The target is a response regulator receiver protein from Leptonema.

Target sequence: MQAKFLICDDQKIRVQEIRQFLGANPKYTIVETFTNGREVADWVKRNPGKADVLILDIIMPVMDGYAAFFEIKQADPKLKVYFVSVENSPPLVKELAAQGAVGFSPKPLDRDKFVEKIKQIVGF

Starting nanobody, numbered sequentially along its chain: QVQLQESGGGLVQSGGSLRLSCAASRNSNGYYYMGWYRQAPGNQRELVASIFFSGITIYVDSVKGRFTISRDIAENTVYLQMNSLNPEDTAVYYCKGDYREDDDYEEYWGKGTQVTVSS

This is the structural model for those sequences.
């Protein structure tokens, strides 16, 4: 069993943090990382089915994560999208879930809670 | 430094309308997320409406269909049009701006404007 991850966050330190948290599980592979919503949305359009989970920030340059999410769902409806963000208001979290997000973690990211939620989503 | 200044609050009768404005002191070359929050006495501050850099908007359920958030990028101003007001909308309304440029993250709040809706 293997799970393939994409990471999209404009802050390099957040990308490395998420790599480290996911990297503790040898069954997880990081396929690609991105710094804005346009990059990840375009990649998914060109590479449908090449990843299992996208870890996605919301507040980013060029294209925010909310806009990217809608394009991604059109391009690869099976890609699971998990949000991480400093913006964590209940109406936003409810909206993301209603639109099909598989999870949400607030920043700053709690390693144990994040990893536990990822295990629940992918099954390992 | 970005400073946010709200205006447009006041006293209005139930069923009335108000338009809040939030002017930022300078433009940012980064990207932003802006929102209106409110706080009634004895309650925690809550999101009312927000607008993303992309222009996508989010509303709390109790104001959907009655409130509209919008912005004028050239004037660095965000608006909240509030229609069909009822007494439950009475609160201090705060503007919030989240700006990110490169690796820097800055959060700004206005000082608030009172909205009072009488029966």
């Amino acid at each position: 069993m293997q799970a393939k991850f994409l990471i999209c966050d404009d802050q390099k330190i957040r990308v490395q943090e998420i790599r480290q948290f996911l990297g503790a599980n040898p069954k997880y592979t990081i396929v690609e990382t991105f710094t804005n919503g346009r990059e990840v949305a375009d990649w998914v359009k060109r590479n449908p089915g090449k990843a299992d989970v996208l870890i996605l920030d919301i507040i980013m340059p060029v294209m925010d994560g909310y806009a990217a999410f809608f394009e991604i769902k059109q391009a690869d409806p099976k890609l699971k999208v998990y949000f991480v963000s400093v913006e964590n208001s209940p109406p936003l979290v409810k909206e993301l879930a209603a639109q099909g997000a598989v999870g949400f973690s607030p920043k700053p990211l709690d390693r144990d809670k994040f990893v536990e939620k990822i295990k629940q989503i992918v099954g390992f | 430094q970005v400073q946010l200044q709200e205006s447009g609050g006041g006293l209005v009768q139930s069923g009335g309308s108000l338009r809040l404005s939030c002017a930022a002191s300078r433009n940012s070359n980064g990207y932003y997320y802006m929102g209106w929050y409110r706080q009634a006495p004895g309650n925690q501050r809550e999101l009312v409406a927000s607008i993303f850099f992309s222009g996508i908007t989010i509303y709390v359920d109790s104001v959907k269909g009655r409130f509209t958030i919008s912005r004028d990028i050239a004037e660095n101003t965000v608006y909240l049009q509030m229609n069909s007001l009822n007494p439950e909308d009475t609160a201090v309304y705060y503007c919030k701006g989240d700006y990110r440029e490169d690796d820097d993250y800055e959060e700004y709040w206005g000082k608030g404007t009172q909205v009072t809706v009488s029966s």

All structures and binding effects described here are computed, and none is measured.

## Trial 1

In which direction do the binder edits S54A and Y105R shift affinity?

Result: Downward; affinity is predicted to drop. In the starting design, which remains the incumbent, binder S54 hydrogen-bonds to target D64 and binder Y105 rests against target V86. Alanine lacks serine's hydroxyl, but the variant cannot be placed reliably, and neither edit can be blamed alone.

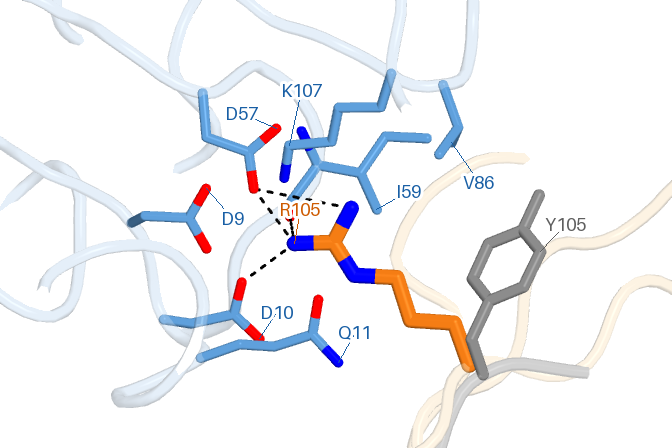
Y105R near target D10, Q11 and V86, with the old side chain gray, the new one orange and target residues blue. These views use one predicted model apiece and draw its polar contacts as dashes; a bond that most other predictions lack is treated as absent in the text.

## Trial 2

Tighter or looser binding after I58V and D103E?

Result: Neither, really; predicted binding is similar, and the incumbent stays. Binder I58 contacts target Y66, P91, L92 and E95, while binder D103 only grazes target Q11. Both edits preserve side-chain character, which may explain the tolerance, though the new contacts are uncertain.

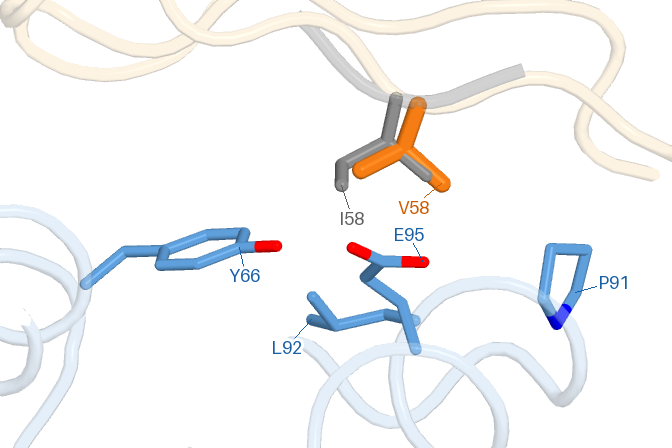
I58V beside target Y66, P91, L92 and E95.

## Trial 3

Were the binder to carry Y31L and S54E, how would it fare?

Result: Worse than the incumbent, by prediction. Binder Y31 hydrogen-bonds to target D10 and lies against I59, M60 and P61. Leucine cannot make that bond, and glutamate at 54 may repel target D64. Without a dependable pose, both explanations are tentative.

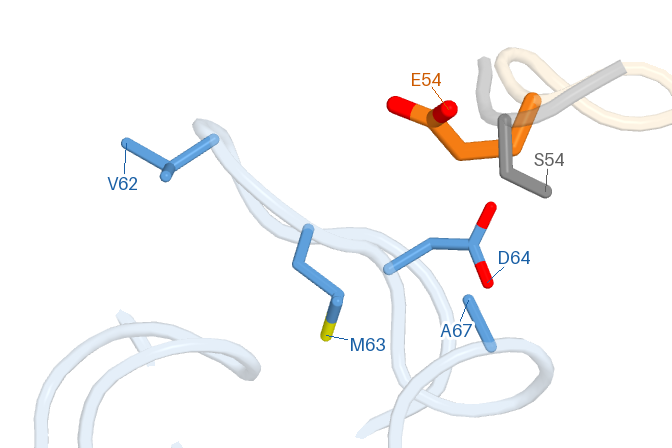
S54E beside target V62, M63, D64 and A67.

## Trial 4

Will the target be bound less tightly after Y31R and F52D?

Result: Yes, looser binding is predicted. Binder F52 sits against target I58, D64, Y66 and L92, a partly nonpolar, partly acidic patch that seems ill suited to aspartate. The ring at binder position 31 disappears too, and the variant's placement is uncertain.

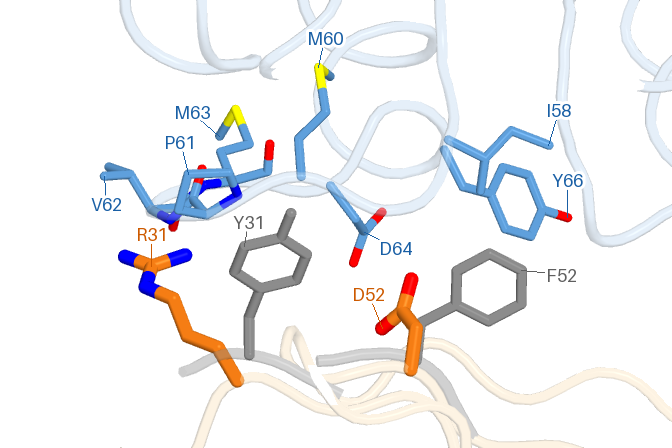
F52D and Y31R laid onto the earlier design's pose, near target I58, M60, P61, D64 and Y66.

## Trial 5

True or false: R100G strengthens binding.

Result: False; modelled binding gets weaker. Binder R100, in CDR3, forms a salt bridge with target D10 and touches Q11. No reliable pose emerges, but glycine removes the charge and may loosen the loop.

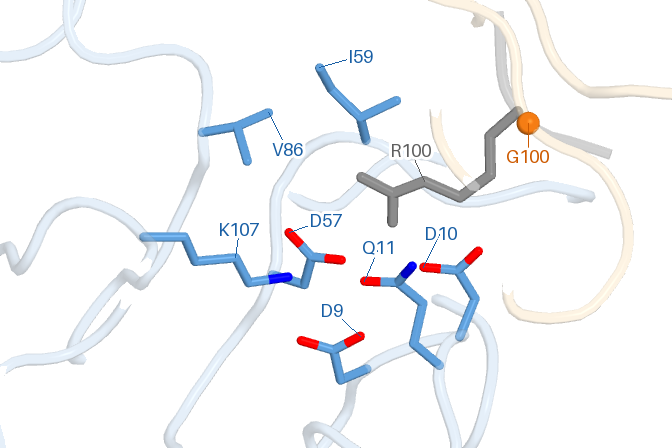
R100G near target D10, Q11 and D57.

## Trial 6

Is the I58F variant a stronger binder than the incumbent?

Result: Yes, it is predicted to be far stronger and becomes the incumbent. In CDR2, binder F58 keeps isoleucine's contacts with the target's helical P91, L92 and E95, though not with Y66. Binder F53 gains target P61, while binder L47 loses target P91. The broader ring may cover the helix better, but the contacts alone do not explain so large a gain.

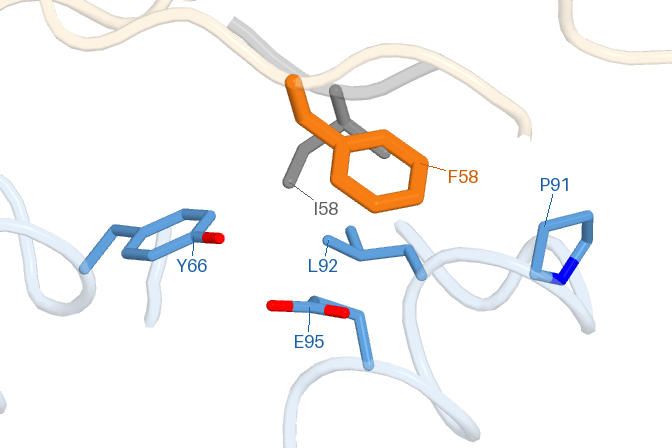
I58F beside target Y66, P91, L92 and E95.

## Trial 7

Which way does I56W move affinity?

Result: Downward; computed affinity falls. Tryptophan touches target Y66 and A67 just as isoleucine does. Elsewhere, binder F53 gains a backbone hydrogen bond to target D64, but binder R100 loses a salt bridge to target D57. The added bulk may shift the binder unfavorably.

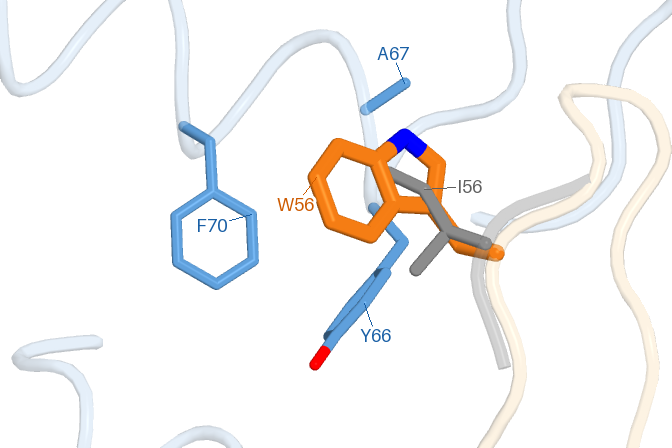
I56W beside target Y66, A67 and F70.

## Trial 8

Tighter or looser after F53W and F58N?

Result: Much looser, by prediction. In the incumbent, F53 lies against target P61 and V62, and F58 covers the target helix. Small, polar asparagine probably replaces that ring poorly, but the new pose is uncertain and tryptophan may also contribute.

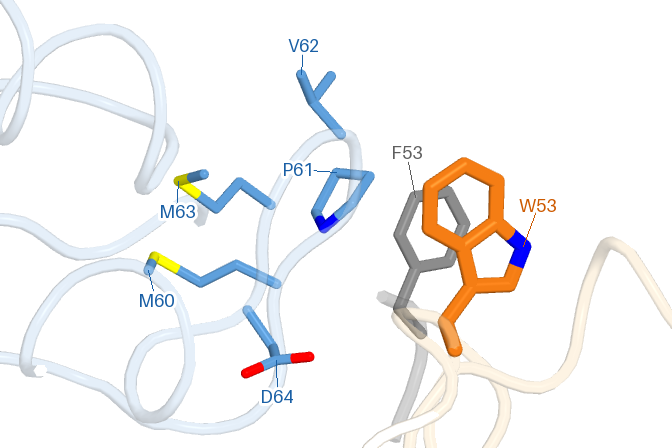
F53W beside the target loop from M60 to D64.

## Trial 9

How would a binder carrying S54R and Y105F fare against the incumbent?

Result: It is expected to fare far worse. Arginine could in principle pair with target D64, but may be too long for the space where serine bonds. Binder Y105, against target V86, also loses its hydroxyl. No trustworthy pose is available to clarify either effect.

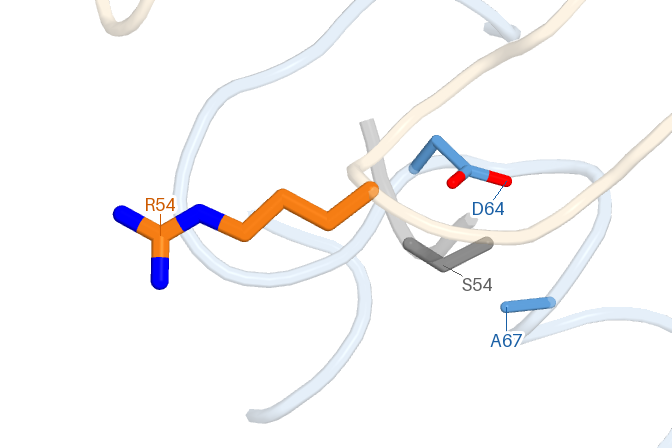
S54R laid onto the earlier design's pose, near target D64 and A67.

## Trial 10

Will the target be held less tightly after I56T and R100K?

Result: No, tighter binding is predicted, and both edits enter the incumbent. Binder T56 keeps target Y66 but gives up A67. Binder R100 bridges to target D10 and D57 yet lies near the target's positive K107; lysine concentrates on D10, with a salt bridge and a hydrogen bond to its backbone. Binder D103 also gains a bond to the backbone of target K12. Reduced repulsion may help, though neither edit is tested alone.

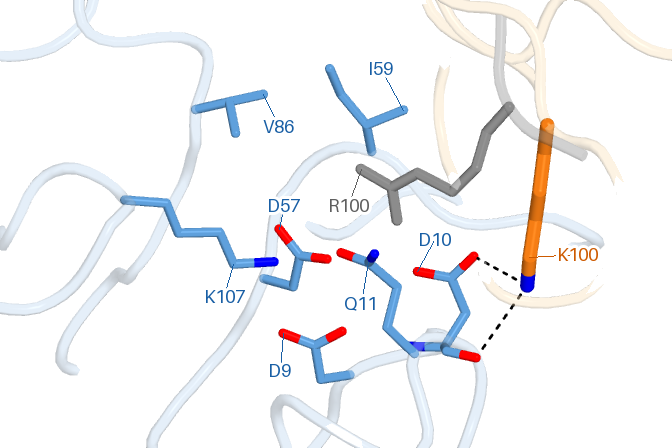
R100K near target D10, D57, I59 and K107.

## Trial 11

True or false: Y33Q strengthens binding.

Result: False; predicted binding weakens. Binder Y33 leans on target I59 and E87. Glutamine keeps the I59 contact and hydrogen-bonds to E87, but that target residue loses its hydrogen bond with binder Y37 and its salt bridge with binder K96. The new bond apparently fails to repay those losses.

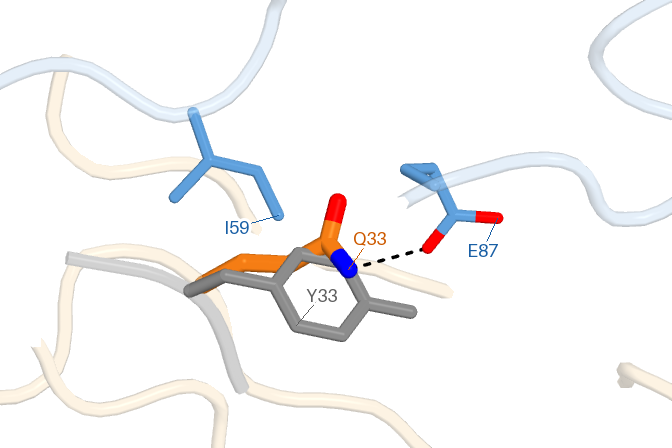
Y33Q beside target I59 and E87.

## Trial 12

Does S54Y make a stronger binder than the incumbent?

Result: No, a far weaker one is predicted. Tyrosine gives up serine's hydrogen bonds to target D64 and settles against target P61 and V62, which binder F53 no longer touches. Together with the other edits at 54, this suggests a need for a small hydrogen-bonding side chain.

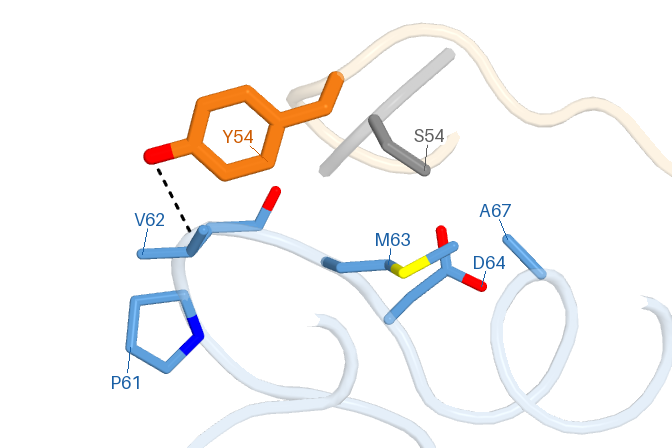
S54Y near target P61, V62 and D64.

## Trial 13

In which direction do F58I and D98V shift affinity?

Result: Sharply downward, by prediction. Valine removes a binder charge close to the target's similarly negative E87, which might seem helpful. However, F58I undoes the favorable edit of trial 6 and plausibly accounts for some of the loss. The pose is unresolved, and valine's own effect is unknown.

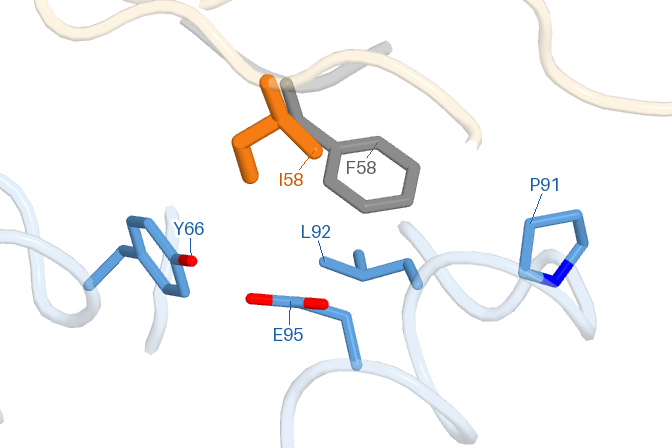
F58I beside target Y66, P91, L92 and E95.

## Trial 14

Tighter or looser binding with T56I and D103Y?

Result: Far looser, as modelled. Binder I56 regains target A67. Binder D103 hydrogen-bonds to the backbone of target K12 and I13, whereas tyrosine keeps only the bond from its own backbone to target Q11. Aspartate suits the exposed backbone amides at a helix's start, so losing it may matter, although the edits are not separated.

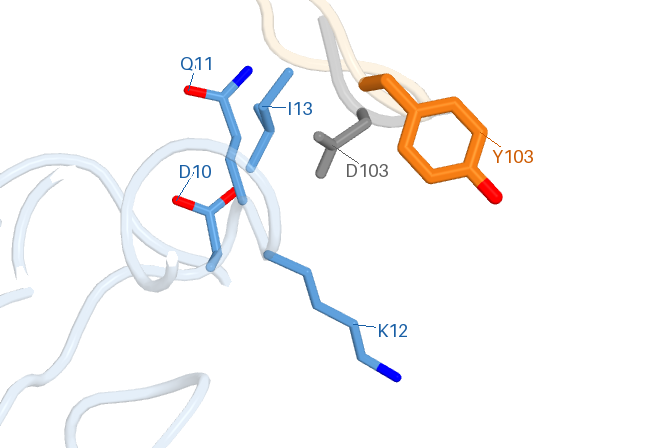
D103Y beside target D10, Q11, K12 and I13.

## Trial 15

Were the binder to carry Y32F and Y105F, how would it compare?

Result: Far worse than the incumbent, by prediction. Each edit removes a hydroxyl. Binder F32 retains target M60 and P61 and adds I59. In this incumbent, binder Y105 hydrogen-bonds to target D10 and the backbone of I59, which phenylalanine cannot do. Binder K100 and D103 also lose bonds to the target backbone, suggesting a disrupted polar network, though either edit could contribute.

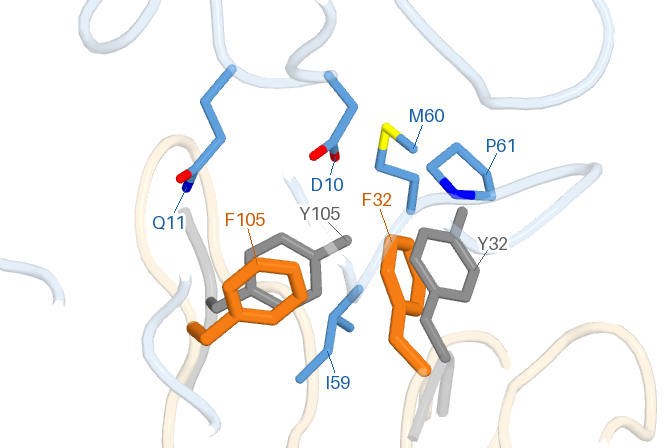
Y105F and Y32F near target D10, Q11, I59, M60 and P61.

## Trial 16

Will the target be bound less tightly after Y32D and F52N?

Result: Yes, much weaker binding is expected. Binder Y32 rests on target M60 and P61, and binder F52 on target I58, D64 and Y66. Short polar replacements probably sacrifice that packing, although the variant's contacts cannot be assigned reliably.

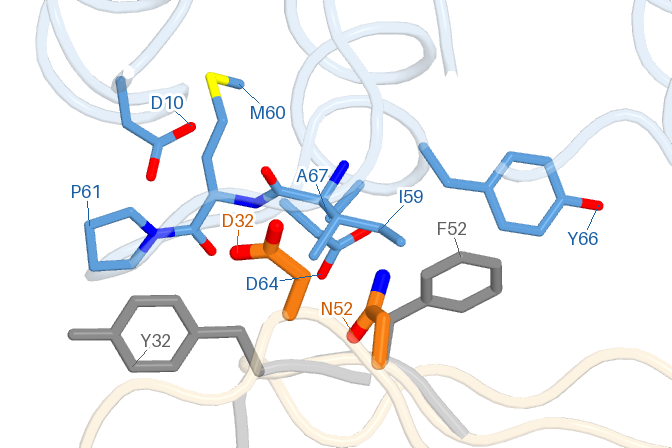
Y32D and F52N laid onto the earlier design's pose, near target M60, P61, D64 and Y66.

## Trial 17

True or false: K96L strengthens binding.

Result: False; computed binding gets far weaker. Binder K96 forms a salt bridge with target E87, which leucine cannot supply. The new pose is uncertain, but this single edit suggests that the charge pair matters.

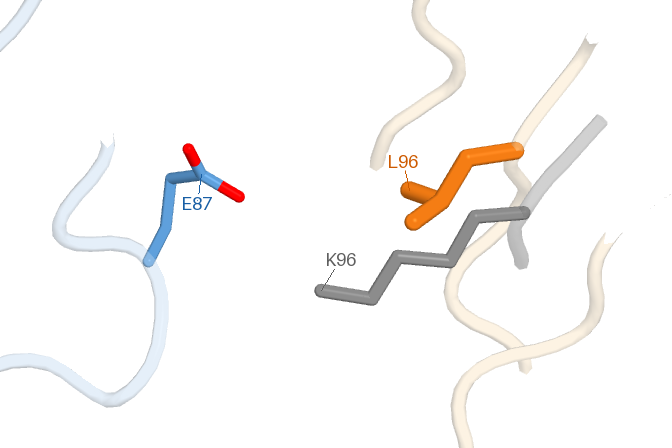
K96L beside target E87.

## Trial 18

Is the variant with Y32L and D104Y stronger than the incumbent?

Result: Yes, it is predicted to be stronger, and both edits are kept. Binder L32 preserves the contacts with target M60 and P61, while binder position 104 only brushes target Q11 before and after. Binder T56 gains target D64, and binder F53 loses target P61 and V62. These contacts do not clearly explain the gain or single out either edit.

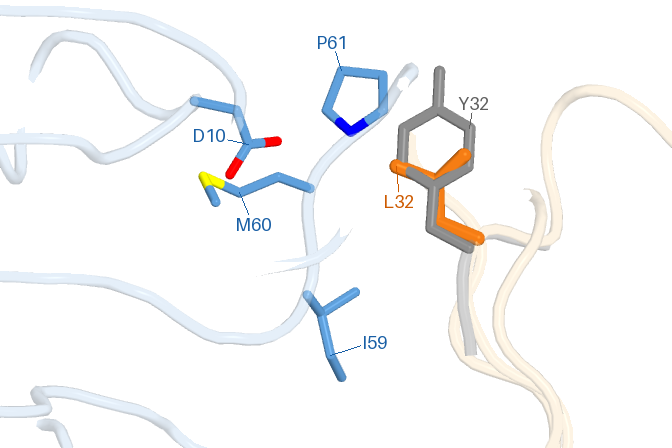
Y32L near target D10, I59, M60 and P61.

## Which design comes out best?

The last incumbent carries Y32L, I56T, I58F, R100K and D104Y. It is predicted to bind far better than the start, with a confidently modelled interface.

Final sequence: QVQLQESGGGLVQSGGSLRLSCAASRNSNGYLYMGWYRQAPGNQRELVASIFFSGTTFYVDSVKGRFTISRDIAENTVYLQMNSLNPEDTAVYYCKGDYKEDDYYEEYWGKGTQVTVSS

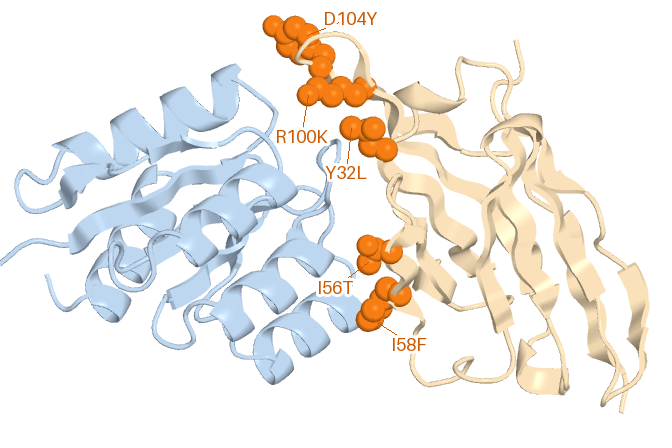
The whole final complex, with the target pale blue, the binder pale orange and side chains that differ from the start as orange spheres.

## What does this target want from a binder?

The predictions most directly favor phenylalanine at binder position 58 against target P91, L92 and E95, a small hydrogen-bonding serine at 54 facing target D64, and lysine at 96 paired with target E87. They also favor tyrosine over glutamine at 33, beside target I59, and a positive side chain at 100 for target D10.

Paired edits give less certain support for nonpolar packing by binder L32 and F52 along the target's I58 to D64 loop, compact threonine at 56, and hydrogen bonds from binder D103 and Y105 to the target's D10 to I13 stretch.

The predictions argue against bulk at binder positions 54 and 56, short polar replacements for the packing residues, and removing the charges or hydroxyls that bond to the target.